Designing a minibinder against a bacterial PAS domain

The only tryptophan in this target sits in a helix, next to a phenylalanine and near a strand rich in valine and leucine. The target is a PAS-domain containing protein from Pseudomonadota, possibly just one domain of it, and the binder has 78 residues. All structures and outcomes here are computer predictions from a modelled interface, not measurements.

Target: MAYDLPAEQLEAYLAERVRLVSIGDTNPIDLRRSNGDVIRCQCTPLPDGGRMVSYTPVTDIVRASDKLKVLTGALENVEDGVVLLDRDLNAVFLNRRMREFWEVSEEEVARHPAYVTLIARNRRA

Starting binder: MSKIIRKFYVIVDPDLSAEEWDKLSEEEKERYFERIAEAFKELFKALGFENVEAEYSPDDIRFEDGVYGIIVIYLKEN

Computed backbone of the complex, before any changes:
Amino acid sequence: MAYDLPAEQLEAYLAERVRLVSIGDTNPIDLRRSNGDVIRCQCTPLPDGGRMVSYTPVTDIVRASDKLKVLTGALENVEDGVVLLDRDLNAVFLNRRMREFWEVSEEEVARHPAYVTLIARNRRA
Amino acid sequence: MSKIIRKFYVIVDPDLSAEEWDKLSEEEKERYFERIAEAFKELFKALGFENVEAEYSPDDIRFEDGVYGIIVIYLKEN
Repeated sequence: MAYDLPAEQLEAYLAERVRLVSIGDTNPIDLRRSNGDVIRCQCTPLPDGGRMVSYTPVTDIVRASDKLKVLTGALENVEDGVVLLDRDLNAVFLNRRMREFWEVSEEEVARHPAYVTLIARNRRA
Repeated sequence: MSKIIRKFYVIVDPDLSAEEWDKLSEEEKERYFERIAEAFKELFKALGFENVEAEYSPDDIRFEDGVYGIIVIYLKEN
């Protein structure tokens, strides 16, 4: 089987897929397999009323995100301001000191804006 | 002569493995982040700090097979 899930987990997975398709939700869901792999599932409705379902292995992305949570948690309250840029140069983390200094809200950081966009906004607050 | 008032860190994913990163010279690493460093230097100048320096740090942050480079921004007395 492409998915190494216990029978109970497989049933729940299928039920969730049916639910998401029924409400037209296209947001991806991450499913954790028993061996630790993570599969991203996304349902995309098609113009003719059909549906496309994609399955993408994302284990490395999820594991990198878990490690980043540990790093950013350690940096949140340090005295010096910190900005973290990802591989696409989007700002994925500003610690408390930096958010206060730069007057950037947590909501703005949550959108992962490109660093040049953040720099451009600071001409006037 | 200006005294350092404050430091800021810009931590950047270079989209390289730690092995690939270790093959780069310090000059190559500095060149890799040059535009980012200059952009943040201009940000702090626009915020009213006349004496701003930015430099690539020889230190990095590692976990698993990934690495992050570090740019340090120094704000000095006007």

At the start, the binder's first strand pairs with the target strand from G81 to L85. Its second helix lies against the target's F101, W102, Y115 and I119.

The first mutant, I11L/F40A, scores below the starting design. The binder's I11 lies in the pairing strand, touching the target's V82 and L84, while its helical F40 rests on V83, W102 and Y115. The mutant has no reliable pose. Leucine suits a strand less well than isoleucine, and alanine removes a ring, so either swap could be responsible.

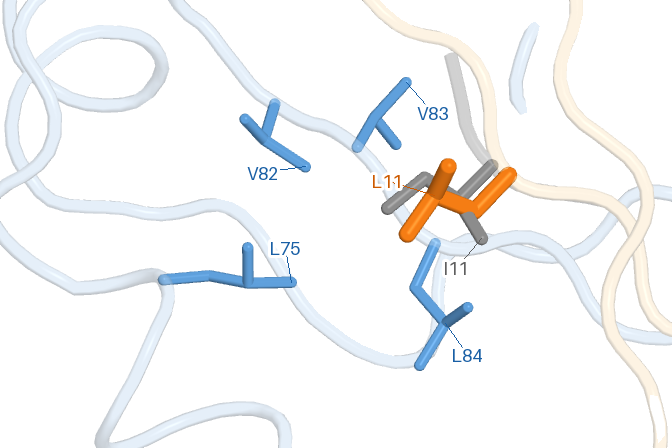
I11L near target L75, V82, V83 and L84, with the old side chain gray, the new one orange and target residues blue. Dashes in these pictures mark polar contacts in a single prediction; the description keeps to bonds found in a majority of the models.

With K7R/F8L, predicted affinity decreases sharply. In the binder's first strand, K7 only grazes the target's D80 and G81, whereas F8 lies against G81, M98 and F101. No dependable pose emerges. Arginine keeps the charge, making the lost ring the likelier cause, though the swaps are not separated.

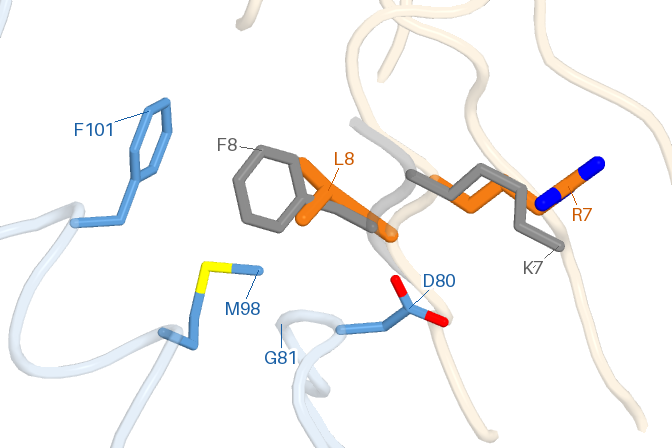
K7R/F8L beside target D80, G81, M98 and F101.

Y68N scores below the starting design. The tyrosine, in the binder's fourth strand, covers the target's L84, and the mutant's placement is uncertain. A short, polar asparagine is probably a poor cover for leucine.

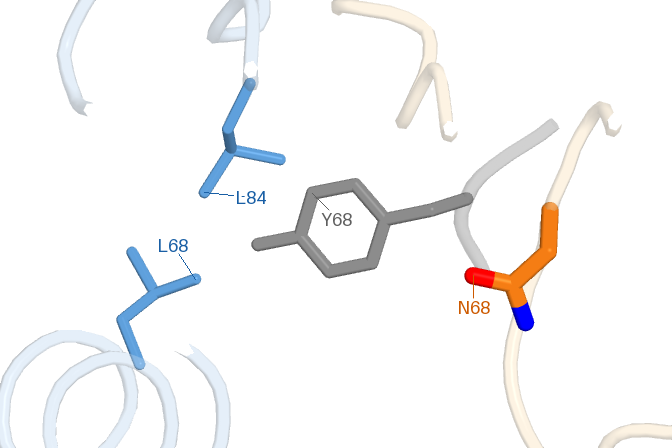
Y68N laid onto the earlier pose, with target L68 and L84.

The modelled interface deteriorates greatly with F40Y, and the binder finds no convincing position. Only a hydroxyl is added to the ring that meets the target's V83, W102 and Y115, suggesting that this spot lacks room or a partner for a polar group.

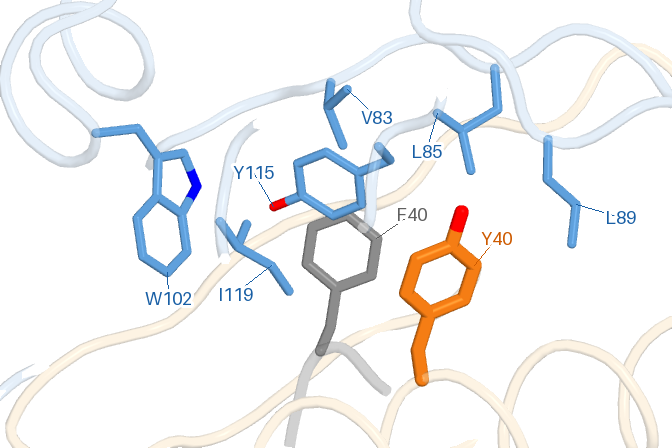
F40Y among target V83, L85, L89, W102, Y115 and I119.

I11T/L43W scores far below the starting design, again without a trustworthy pose. Threonine brings a hydroxyl to where the binder's I11 meets the target's V82 and L84. Tryptophan adds bulk to the binder helix, where L43 touches the target's W102, I119 and N122. Either polarity or crowding could be the cause.

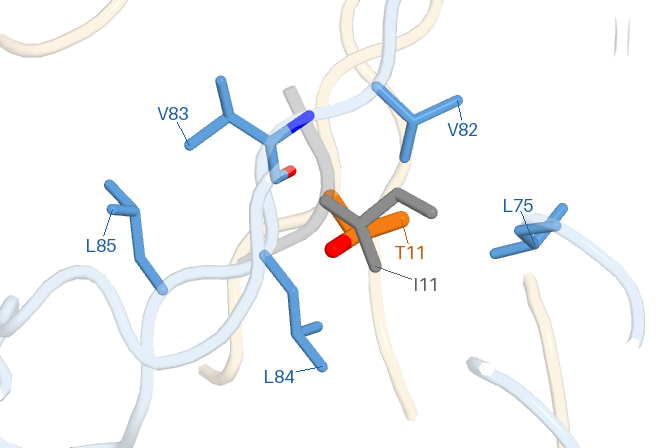
I11T laid onto the earlier pose, with target L75 and V82 to L85.

For D13Y/F40V, predicted affinity decreases steeply. The binder's D13, in the loop after the first strand, makes a backbone hydrogen bond to the target's L85 and touches D86 and R87. The mutant cannot be placed with confidence. It loses the loop's negative charge and the helix's F40 ring together, so the blame cannot be divided.

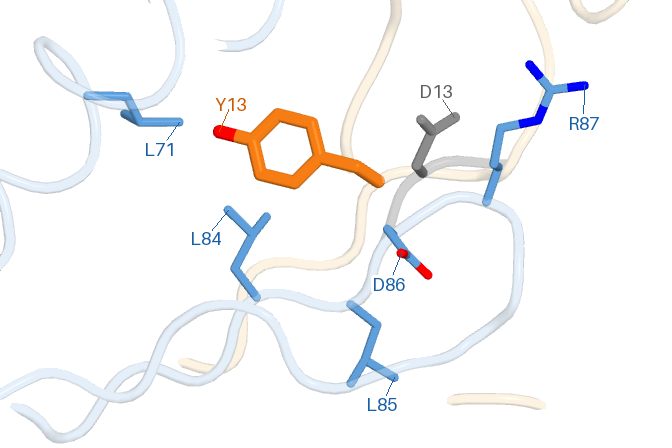
D13Y laid onto the earlier pose, with target L71 and L84 to R87.

With F44H/F63I, the modelled interface improves. The binder's helical F44 touches the target's F101, but in the shifted pose H44 meets Y115 and I119 and hydrogen-bonds to Y115. In the binder's third strand, I63 keeps the old contact with the target's K67 and adds A64 and L68. Histidine offers a ring with polar atoms and isoleucine a compact hydrophobic surface, and either may help. Both swaps are carried forward.

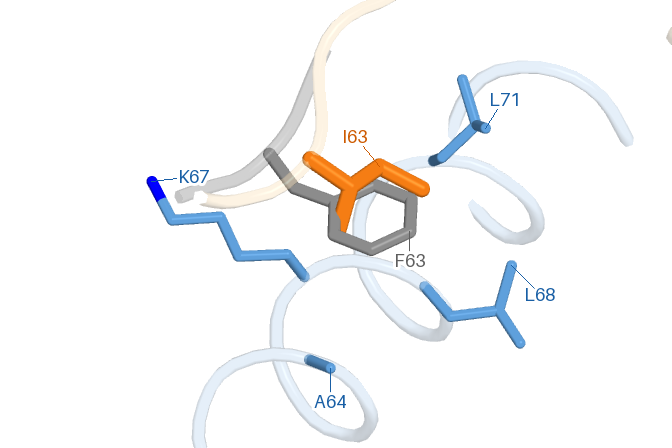
F63I, with the old binder laid onto the new pose, beside target A64, K67, L68 and L71.

Y9I/V12I scores above the best design so far. The binder's I9 keeps the tyrosine's contacts with the target's D80 and V82 and its backbone bonds to G81 and V83. At the strand's end, I12 settles against the target's L85, which V12 only brushes. The pose shifts, giving the binder's K7 a salt bridge to D80 and its D13 a backbone bond to R87. Isoleucine's strand preference and the extra reach at position 12 may both contribute. The pair is kept.

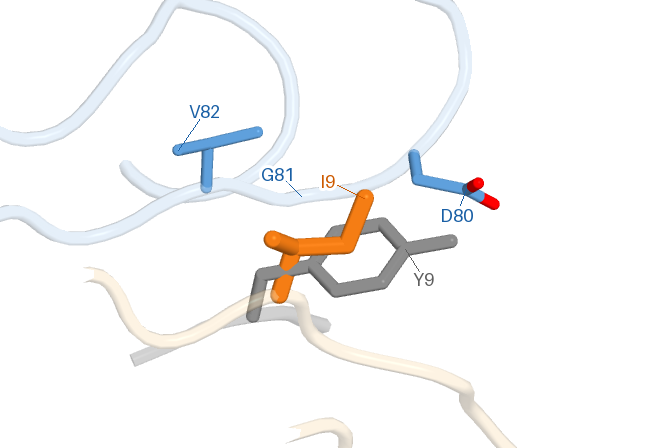
Y9I beside target D80, G81 and V82.

Predicted affinity decreases greatly with R6V/D13I. Early in the binder's strand, V6 touches the target's F101 just as R6 does. I13, however, loses the backbone bonds to the target's L85 and R87, and the pose moves. This points toward position 13 without isolating it.

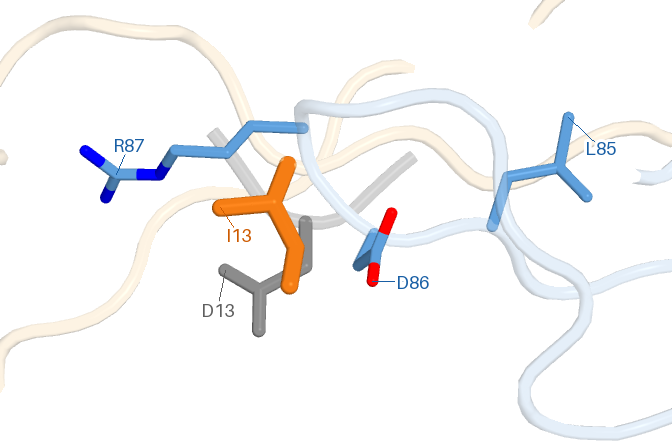
D13I beside target L85, D86 and R87.

I9M/I11W scores far below the best design so far and yields no reliable pose. The binder's I9 and I11 both pair with the target strand and touch its V82, with I11 also reaching the target's L75 and L84. Flexible methionine may support the strand less well, and tryptophan may be too large.

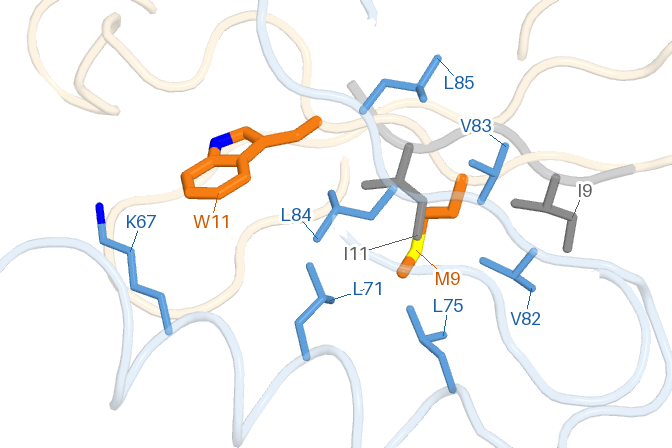
I9M/I11W laid onto the earlier pose, with target K67, L71, L75 and V82 to L85.

When H44F restores the original residue in the binder helix, the modelled interface deteriorates markedly. At this stage H44 rests on the target's W102, and phenylalanine keeps that contact while adding I119. The contacts therefore do not explain the result, but the single swap shows that histidine is preferred in this background.

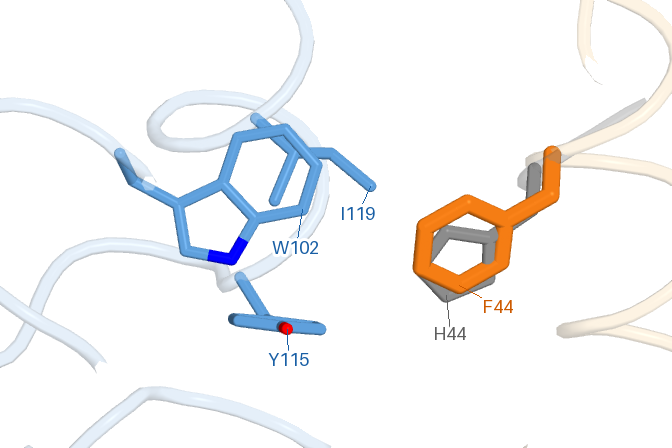
H44F among target W102, Y115 and I119.

With R6F, predicted affinity increases. The binder's arginine touches only the target's F101, whereas phenylalanine also reaches G81, R97 and M98. A flat, nonpolar ring probably covers this patch better, and it removes a positive charge near R97. The binder's K7 also gains a backbone bond to G81, and its H44 again hydrogen-bonds to Y115. This swap is carried forward.

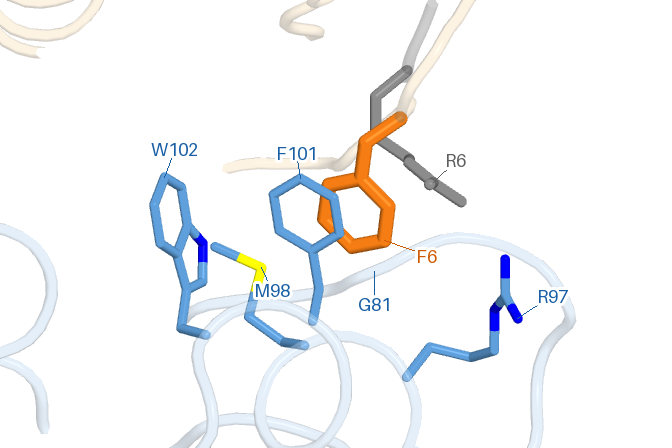
R6F among target G81, R97, M98, F101 and W102.

D13N scores far below the best design so far. Asparagine still touches the target's R87, but the backbone bonds to L85 and R87 disappear, as does the contact of the binder's D15 with R87. Since the two side chains are similar in size, aspartate's charge may be what holds this loop in place. That reading also fits the tyrosine and isoleucine mutants.

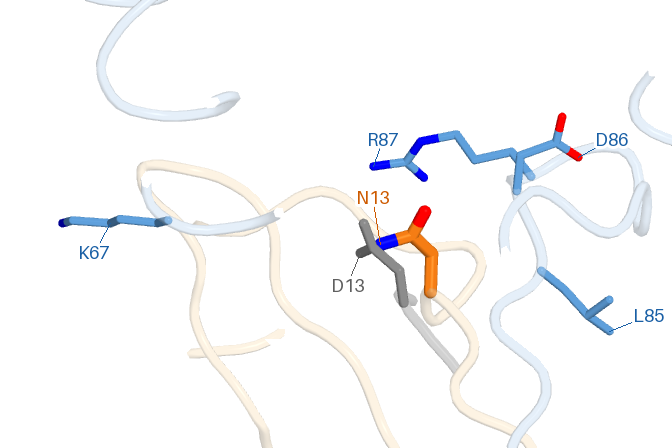
D13N near target K67, L85, D86 and R87.

The modelled interface deteriorates severely with I63K/L75A. The binder's I63 now rests on the target's L71, and the binder's L75, in its fourth strand, on the target's F101. Neither replacement keeps a stable contact, and the binder's F6 slips off R97 and M98. Charged lysine and small alanine each plausibly give up useful hydrophobic packing.

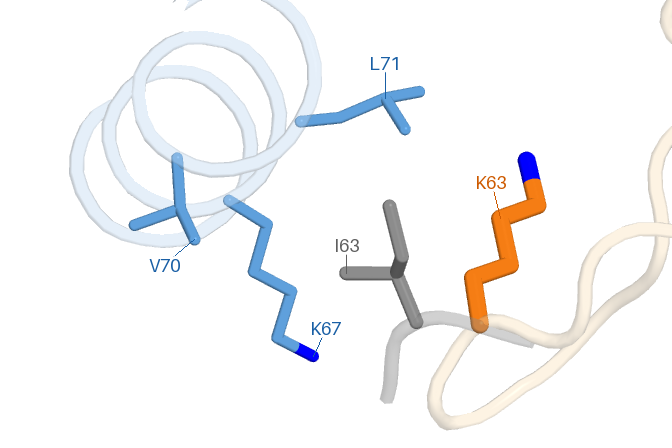
I63K near target K67, V70 and L71.

For D13N/Y68W, predicted affinity decreases sharply. The binder's W68 covers the target's L84 as tyrosine does. N13 forms a hydrogen bond to the target's R87 but again lacks aspartate's backbone bonds. D13N alone already causes a large drop, so this mutant says little about tryptophan.

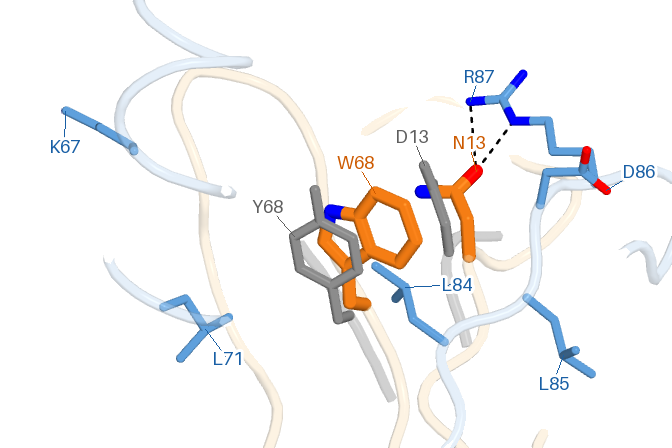
D13N/Y68W with target K67, L71 and L84 to R87.

I5V/G66E scores about level with the best design so far. Shortening the binder's I5 removes its contact with the target's F101, while E66, in the fourth strand, just skims the target's A64 where glycine has no lasting contact. Both positions appear peripheral, and neither swap is kept.

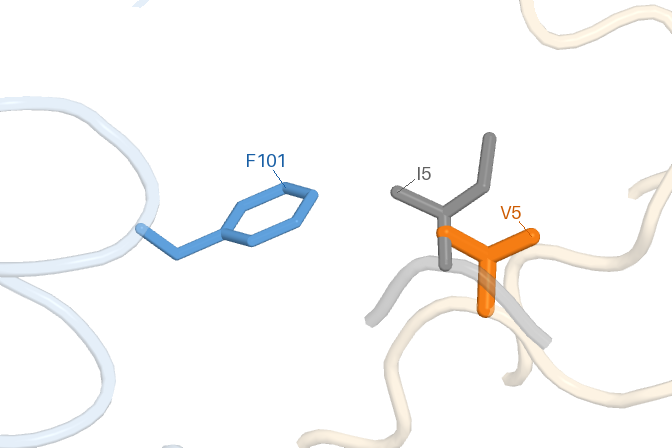
I5V beside target F101.

The best design overall carries R6F/Y9I/V12I/F44H/F63I. It scores far above the start, and its interface is predicted with confidence.

Final binder: MSKIIFKFIVIIDPDLSAEEWDKLSEEEKERYFERIAEAFKELHKALGFENVEAEYSPDDIRIEDGVYGIIVIYLKEN

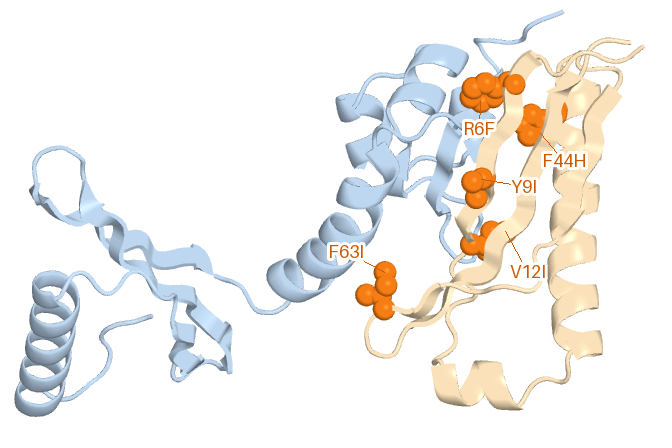
The final complex, with the target pale blue, the binder pale orange and the side chains that differ from the start as orange spheres.

The predictions favor a binder strand paired with the target's G81 to L85, with branched hydrophobic residues at binder positions 9 to 12. Phenylalanines at 6 and 8 cover the patch around the target's M98 and F101. Aspartate at 13 appears to secure the loop beside the target's R87, which forms a salt bridge with the binder's D15.

In the binder helix, the model favors phenylalanine at 40 against the target's L85 and Y115, and histidine at 44 among W102, Y115 and I119. The binder's I63, Y68 and L75 cover the target's L71, L84 and F101, respectively. The clearest swaps to avoid are those that neutralize D13, add a hydroxyl to F40, return H44 to phenylalanine or make Y68 small and polar. Replacing the binder's F8, I11, L43, I63 or L75 also looks unfavorable, although that evidence comes only from paired swaps.